# Nanobody substitutions against a bacterial DUF664 domain-containing protein

The target was a bacterial DUF664 domain-containing protein, and the binder was a 113-residue nanobody (VHH). All structures and outcomes here were computed by a structure prediction model, and none has been tested experimentally.

Target sequence: MTVADLRDQLQYNRWANHCILDCAAQLDAEQLSRDLSGSFPSIRDTLVHIAWAEWLWLERWQGGSPQETWDPAEFPTLKLLRERLAAVEEAQQRFVQGLEEGAGDERIRYRNLQGEEWGYRLREMILHMVVHSAYHRGQATTMLRQLGMVPPVTDYLVYRDAVAGYHESE

Starting design: DVQLQASGGGSVQAGGSLRLSCVASQNISNMQAMGWYRQVPGSQRERVALIFSEYTIYAGSVEGRFTISRDNAKNSIYLQMNNLKPEDSAVYYCRAFKNRNYWGQGTQVTVSS

The two are predicted to dock like this:
């Protein structure tokens, strides 16, 4: 994956997150925190996990090893979560815009939450964050349906159609 | 079904400004993308500006001169076009995307030397 490919993956991830958040904005506070028996019990828990993991990986890309988690109770409104995520997304943008060719091949070391040391290529860590967020957006999509919403389609090729603005067939 | 009504086109001398408006028949707050495209006769439509949530994308030829904006309360998007060039002459189309494309009728922009 080139640096241009990594930038596109982050643009996709931002687009997909906002599609889900725009749908979730129709929910009231009870619905956001309702226990739906998911891996993260509520849609709020799931969305907070996505945002926290994106922050965690951003710190790791930069050589950090933060040890804190985010408490879903600190996000009683979707507005607060959007504000925190927007800050993460702005920092992701600045980071990826500053990458030189070949930066994706550099190995970054970090300590996980259990104190264990790991190392991956930067491109693998960026891709992991994108795939991890997509995995949990699948869970969020199911929860949105259970709450009576019609969730958006956030497939990568739908994103390509959204940003391209035309069909190439025909 | 989403209907889009574009307006604000017209004729202007090079270096001038125009502001395009597009009003949607439905709530735009949950569109996956909205934008402006342009077409000259005999060519394909090309993307000029795109907005999703707070993120914007511009064609290289218009970056720094054009600004897309969104007003959810008015169900509208806008294109502020500054320092217009004869090469910007085209029919400008408003677009909304939610799982499929929705296109407006278009508004003519003509920039004279």
């Amino acid at each position: 994956m080139t640096v241009a490919d990594l930038r596109d993956q982050l643009q996709y991830n931002r687009w997909a997150n906002h599609c889900i958040l725009d749908c979730a904005a129709q929910l009231d506070a009870e619905q956001l925190s309702r226990d739906l028996s998911g891996s993260f019990p509520s849609i709020r828990d799931t969305l907070v996990h996505i945002a926290w993991a994106e922050w965690l990986w951003l710190e790791r890309w930069q050589g950090g090893s933060p040890q804190e988690t985010w408490d879903p109770a600190e996000f009683p409104t979707l507005k607060l979560l959007r504000e925190r995520l927007a800050a993460v997304e702005e920092a992701q943008q600045r980071f990826v815009q500053g990458l030189e060719e070949g930066a994706g091949d550099e190995r970054i070391r970090y300590r996980n939450l259990q104190g264990e040391e790991w190392g991956y290529r930067l491109r693998e860590m960026i891709l992991h964050m994108v795939v991890h967020s997509a995995y949990h957006r699948g869970q969020a999509t199911t929860m949105l349906r259970q709450l009576g919403m019609v969730p958006p389609v956030t497939d990568y090729l739908v994103y390509r159609d959204a940003v391209a603005g035309y069909h190439e067939s025909e | 079904d989403v209907q889009l009504q574009a307006s604000g086109g017209g004729s202007v001398q090079a270096g001038g400004s125009l502001r395009l408006s597009c009003v949607a028949s439905q709530n735009i707050s949950n569109m996956q993308a909205m934008g402006w495209y342009r077409q000259v006769p005999g060519s394909q439509r090309e993307r000029v500006a795109l907005i999703f949530s707070e993120y914007t994308i511009y064609a290289g030829s218009v970056e720094g001169r054009f600004t897309i904006s969104r007003d959810n309360a008015k169900n509208s998007i806008y294109l502020q076009m500054n320092n217009l060039k004869p090469e910007d002459s085209a029919v400008y189309y408003c677009r909304a995307f939610k799982n499929r494309n929705y296109w407006g009728q278009g508004t003519q922009v003509t920039v004279s030397s």

Residues are numbered sequentially along each chain, without an antibody numbering scheme.

The starting design sat across two parts of the target. Near the N-terminus, binder F52 packed against target W15, S53 hydrogen-bonded to target H18, and Y55 lay against target R14. Near the C-terminus, binder A33, L50, R95 and F97 covered a helical patch formed by target V158 and D161 to V163, while framework residues Y37 and R47 met its far end. Binder Q32 bridged the two regions through target W15 and V153.

Each mutant was made from the current lead, initially the starting design, and compared with it. All substitutions are in the binder.

## 1. N30M

N30, in CDR1, only grazed target Q26. The predicted effect of methionine was positive, and the mutant became the current lead. M30 packed against target C23 and Q26, suggesting that a longer, nonpolar side chain could cover helix surface that asparagine hardly reached.

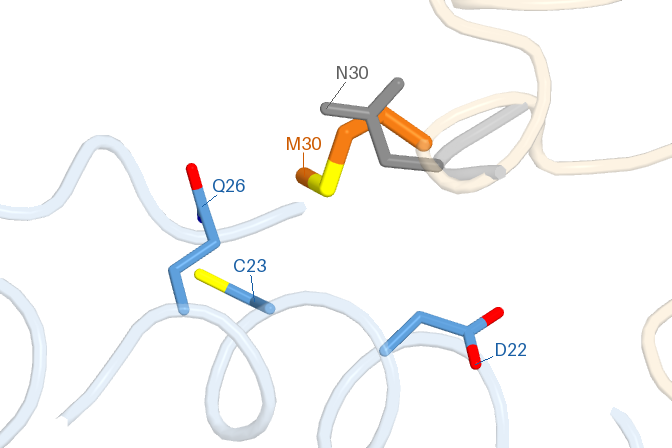
N30M beside target D22, C23 and Q26, with the old side chain gray, the new one orange and target residues blue. The close-ups each come from a single predicted structure, whose polar contacts are dashed; a bond that most other predictions lack is treated as absent in the text.

## 2. S29A

The neighboring S29 made marginal contact with target D22. Alanine was predicted to be neutral and was not kept. It touched D22 just as lightly, so the serine hydroxyl appeared to contribute little.

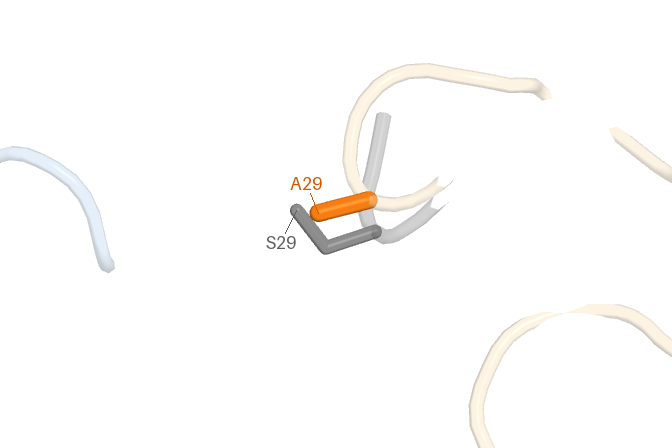
S29A, with no target residue close enough to be drawn.

## 3. S53I

S53, in CDR2, lay against target H18 and hydrogen-bonded to it. With isoleucine the mutant was a far poorer predicted binder and was discarded. The model could not place it reliably. A branched, wholly nonpolar side chain may have been ill suited to the polar surface around H18.

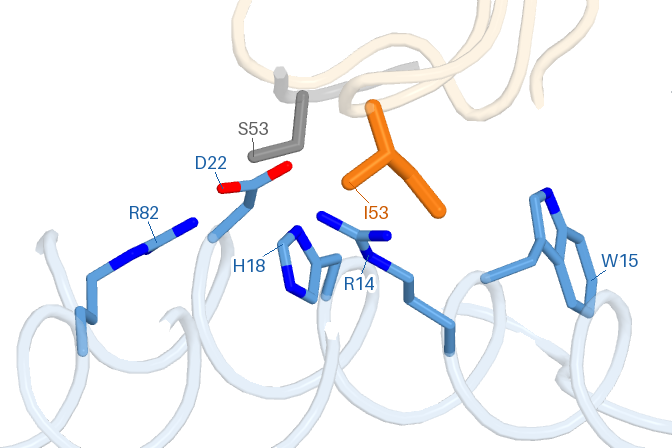
S53I with target R14, W15, H18, D22 and R82.

## 4. I57M

I57, further along CDR2, brushed target Q11. Methionine left predicted binding essentially unchanged, and the current lead stood. M57 skimmed both Q11 and V163 of the target, apparently too lightly to matter.

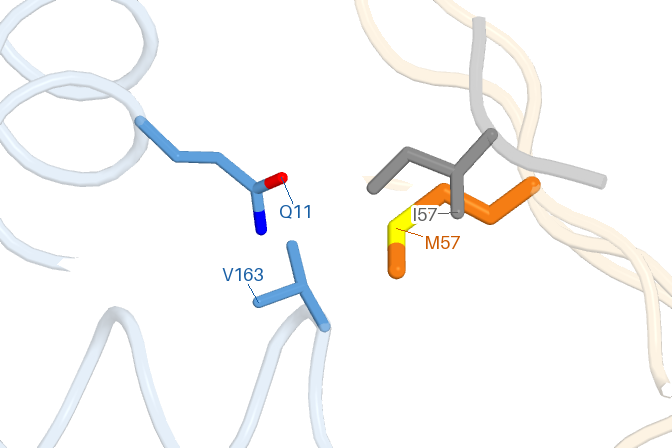
I57M near target Q11 and V163.

## 5. A33V

A33, in CDR1, rested on target A162. Valine was predicted to be neutral and was not adopted. It reached target V163 as well, but binder R95 lost its hydrogen bond to the backbone of target D161, and F97 lost contact with the same residue. The gain and the losses may have cancelled.

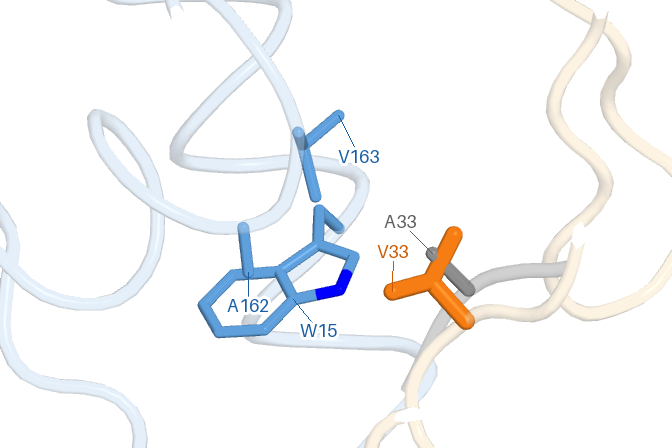
A33V with target W15, A162 and V163.

## 6. S29G+F52S

S29 lay at the fringe of target D22, while F52, in CDR2, packed against target W15 and V163. The pair was predicted to destabilize the complex severely and was dropped. No dependable binding mode emerged. Loss of nonpolar contact at position 52 was a plausible cause, but glycine could also have loosened CDR1, and neither substitution was tested alone.

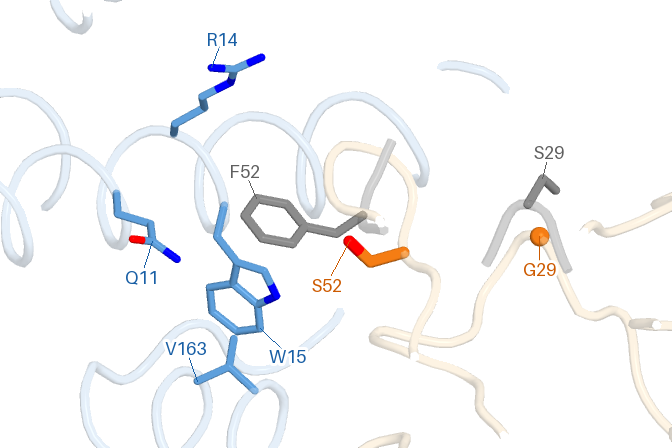
S29G+F52S with target Q11, R14, W15 and V163.

## 7. F97L

F97, in CDR3, covered target V158, D161 and A162. Leucine made the design much less likely to bind, by the model, so phenylalanine stayed. The mutant's placement was uncertain. Since leucine is also hydrophobic, this patch probably needed the breadth or flat shape of the ring.

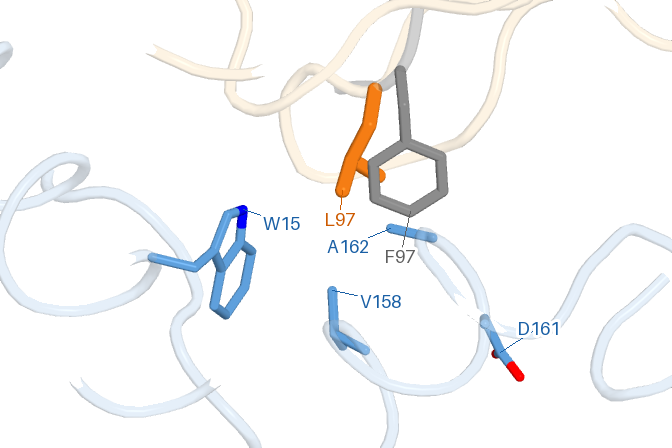
F97L with target W15, V158, D161 and A162.

## 8. A33G

This substitution removed the methyl group that A33 set against target A162. The predicted effect was strongly negative, and alanine was retained. The model found no convincing arrangement for the complex. Given that valine had been tolerated, the position seemed to need some nonpolar filling, or a backbone less flexible than glycine's.

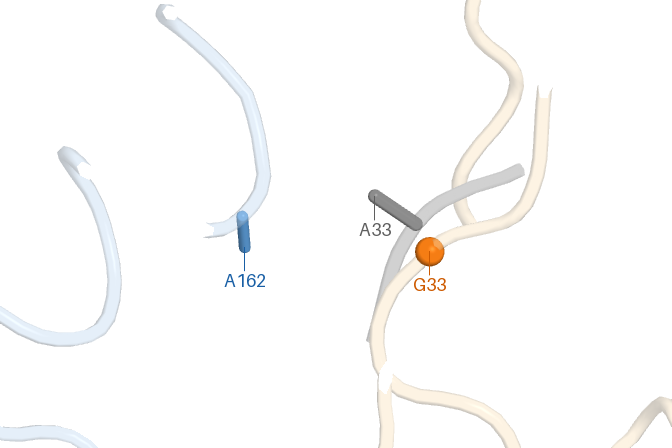
A33G opposite target A162.

## 9. F52P

Proline replaced the F52 ring that lay on target W15 and V163. This was predicted to stabilize the complex, and the mutant became the current lead. P52 kept only the V163 contact, but binder S53 gained a hydrogen bond to target D22, and binder E54 formed a salt bridge with target R82. Proline may have shaped CDR2 so that its neighbors engaged better. An aromatic ring was evidently not required here.

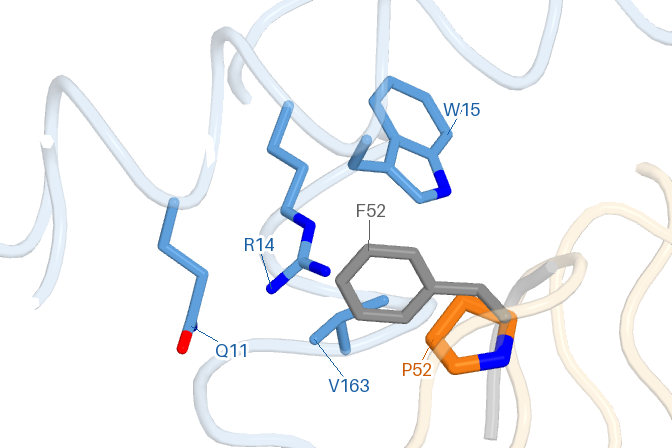
F52P with target Q11, R14, W15 and V163.

## 10. E54W+Y55F

In CDR2, E54 now paired with target R82, and Y55 packed against target R14 and H18. The double mutant was a much poorer predicted binder and was set aside. It could not be docked with confidence. Loss of the salt bridge, the bulk of tryptophan and removal of the tyrosine hydroxyl were all possible causes.

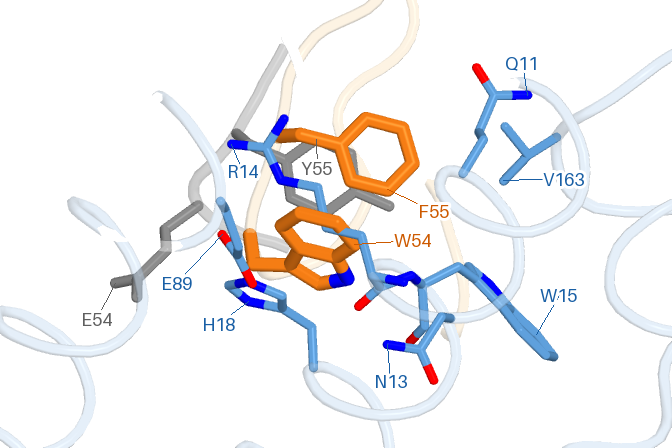
E54W+Y55F, laid onto the earlier design's pose, with target Q11, N13, R14, W15, H18, E89 and V163.

## 11. Y55F

Here Y55 alone was changed, removing the hydroxyl from the ring that lay on target R14 and H18. The substitution was predicted to be deleterious and was not kept. F55 held both contacts and added target W15, but binder P52 came away from target V163. A shift of the loop may therefore have cost more than the new contact supplied.

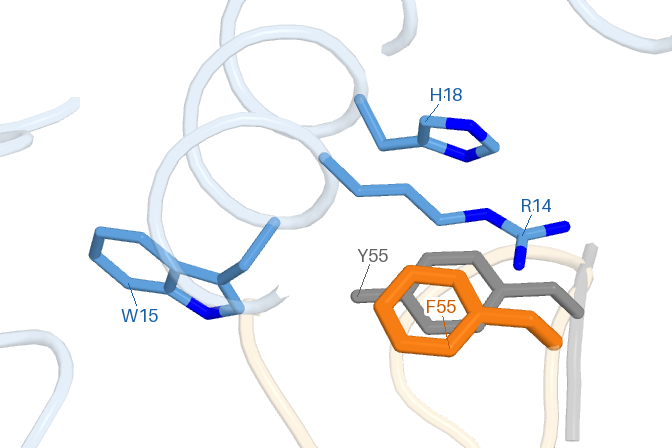
Y55F with target R14, W15 and H18.

## 12. E54I

Isoleucine replaced E54, the salt-bridge partner of target R82. By the model, this mutant was far less likely to bind, and the current lead stood. Its position on the target was unresolved. In this version of CDR2, the charge pair probably helped hold the loop in place.

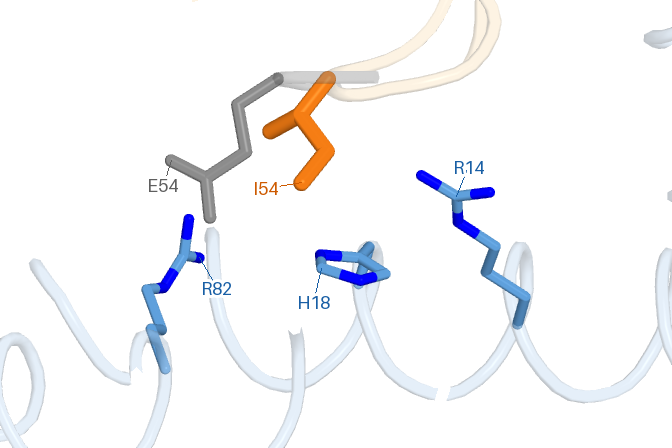
E54I with target R14, H18 and R82.

## 13. M30N

M30, packed against target C23 and Q26, was returned to asparagine. The predicted effect was negative, so methionine remained. N30 barely reached Q26, and binder E54 now sat close to the like charge of target D22. The result supported the value of methionine's packing in a second background.

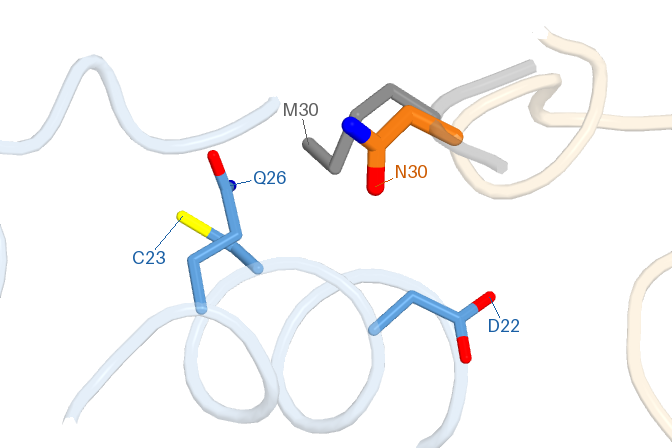
M30N with target D22, C23 and Q26.

## 14. S53K

S53 lay on target H18 and hydrogen-bonded to both H18 and D22. Lysine was predicted to be beneficial and was carried into the current lead. K53 stretched along target W15, H18 and C19 and formed a salt bridge with D22. Unlike isoleucine, it offered both an unbranched nonpolar stem and a charged tip, which probably explained the difference.

Other contacts shifted too. Framework Y37 hydrogen-bonded to the backbone of target A164 and packed against H167, and binder R45 made a backbone-to-backbone hydrogen bond with H167. Meanwhile, E54 lost its salt bridge to target R82, and Y55 left target H18.

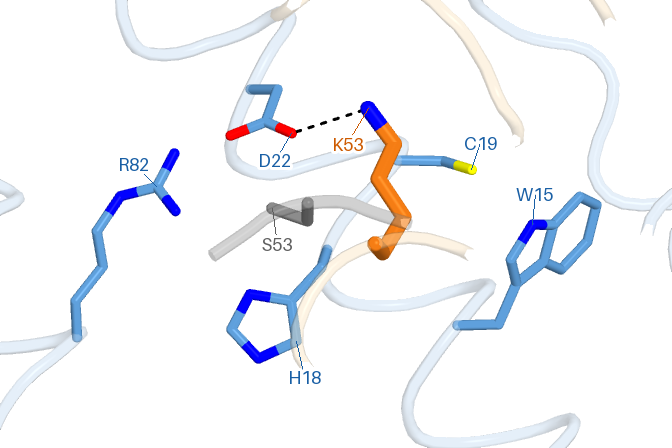
S53K with target W15, H18, C19, D22 and R82.

## 15. Q32W

Q32, in CDR1, packed against target W15, made a backbone hydrogen bond with it, and hydrogen-bonded to the backbone of target V153. Tryptophan was predicted to destabilize the complex greatly and was rejected. The model settled on no trustworthy pose. The large ring probably could not fit this junction or reproduce the bond to V153.

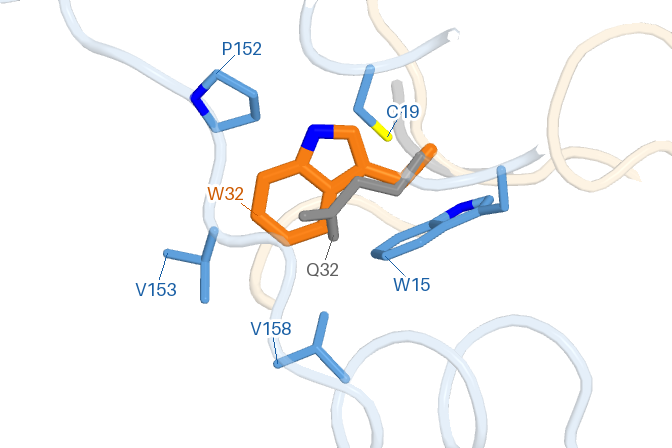
Q32W with target W15, C19, P152, V153 and V158.

## 16. Q32M+E54Q

Q32 linked target W15 and V153, while E54 now lay on target H18, close to the negative charge of D22. Together the substitutions were predicted to be highly deleterious, and neither was kept. The modelled complex was again unreliable. Methionine approximates glutamine's size but lacks its amide, so loss of the V153 bond was a reasonable suspect, although E54Q could not be excluded.

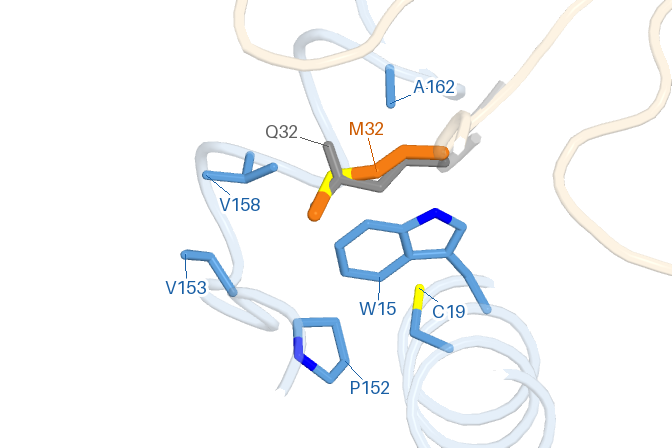
The Q32M substitution with target W15, C19, P152, V153, V158 and A162.

## 17. E54I+Y55F

E54 still lay on target H18 near D22, and Y55 now hydrogen-bonded to target Q11 and packed against Q11 and R14. The double mutant was a better predicted binder and became the current lead. I54 kept the H18 contact without the unfavorable charge, F55 rested on Q11, and binder K53 gained packing against D22.

Each substitution had been predicted to be harmful alone, before S53K. With the R82 salt bridge already gone, removing glutamate may have cost little and relieved repulsion from D22. Neither was tested alone in this background, so the gain could be assigned only to the pair.

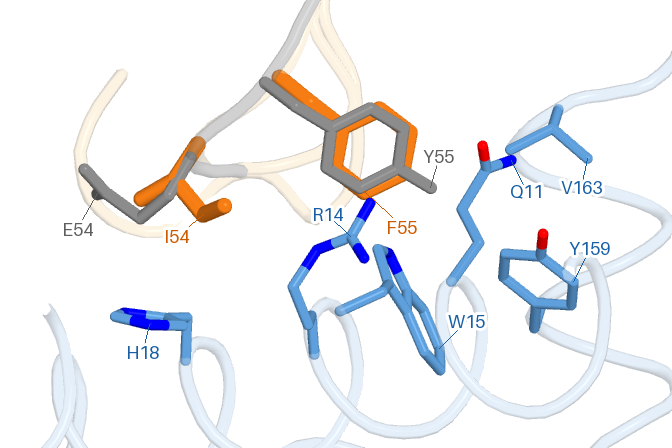
E54I+Y55F with target Q11, R14, W15, H18, Y159 and V163.

## 18. F55M

F55 packed against target Q11. Methionine made no appreciable difference to predicted binding, and phenylalanine was retained. M55 touched target Q11, R14 and W15, and binder I54 also reached R14. These added contacts brought no evident benefit, suggesting that the position now accepted either nonpolar side chain.

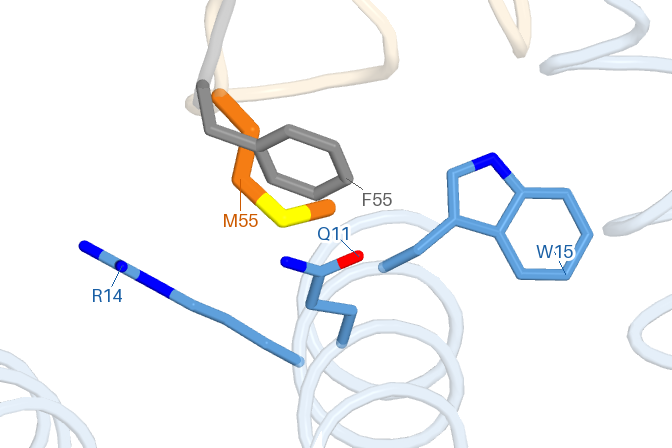
F55M with target Q11, R14 and W15.

## The final design

The best design overall was the mutant from section 17, carrying N30M+F52P+S53K+E54I+Y55F. It was a far better predicted binder than the start, with a confidently modelled interface.

Final sequence: DVQLQASGGGSVQAGGSLRLSCVASQNISMMQAMGWYRQVPGSQRERVALIPKIFTIYAGSVEGRFTISRDNAKNSIYLQMNNLKPEDSAVYYCRAFKNRNYWGQGTQVTVSS

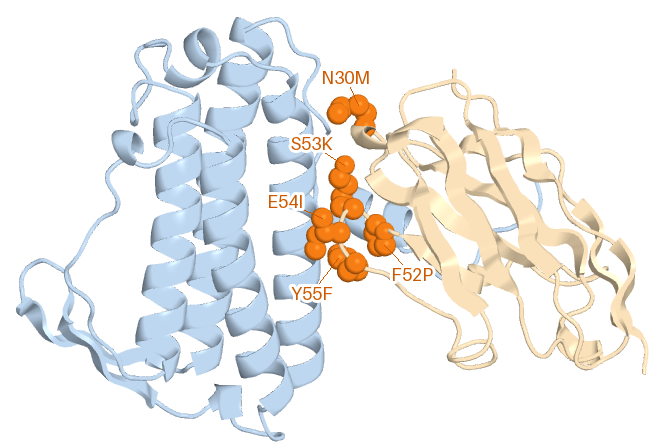
The whole final complex, with the target pale blue, the binder pale orange and side chains that differ from the start as orange spheres.

## What the predictions favored against this target

On the target's N-terminal helix, the predictions favored a long, positively charged side chain at binder position 53, lying along W15, H18 and C19 and pairing with D22. Proline at 52 met target V163, and methionine at 30 added packing, against target D22 in the final model. With K53 present, nonpolar residues were favored as a pair at 54 and 55, facing target H18 and Q11, and phenylalanine and methionine served about equally at 55.

Toward the target's C-terminus, the predictions favored keeping binder Q32 to link W15 and V153, alanine or valine at 33 against A162, and the F97 ring over V158, D161 and A162. Binder R95, Y37, R45 and R47 hydrogen-bonded to the target backbone between D161 and H167, and further framework residues met Y166 to S169, although none of these binder positions was varied.

The predictions argued against tryptophan at 32, glycine at 33, isoleucine at 53 and leucine at 97, while the conservative substitutions at 29 and 57 offered nothing. Charge at 54 depended on its surroundings: the predictions favored keeping glutamate while it paired with target R82, and replacing it, together with Y55, once that pairing was lost and it sat beside D22.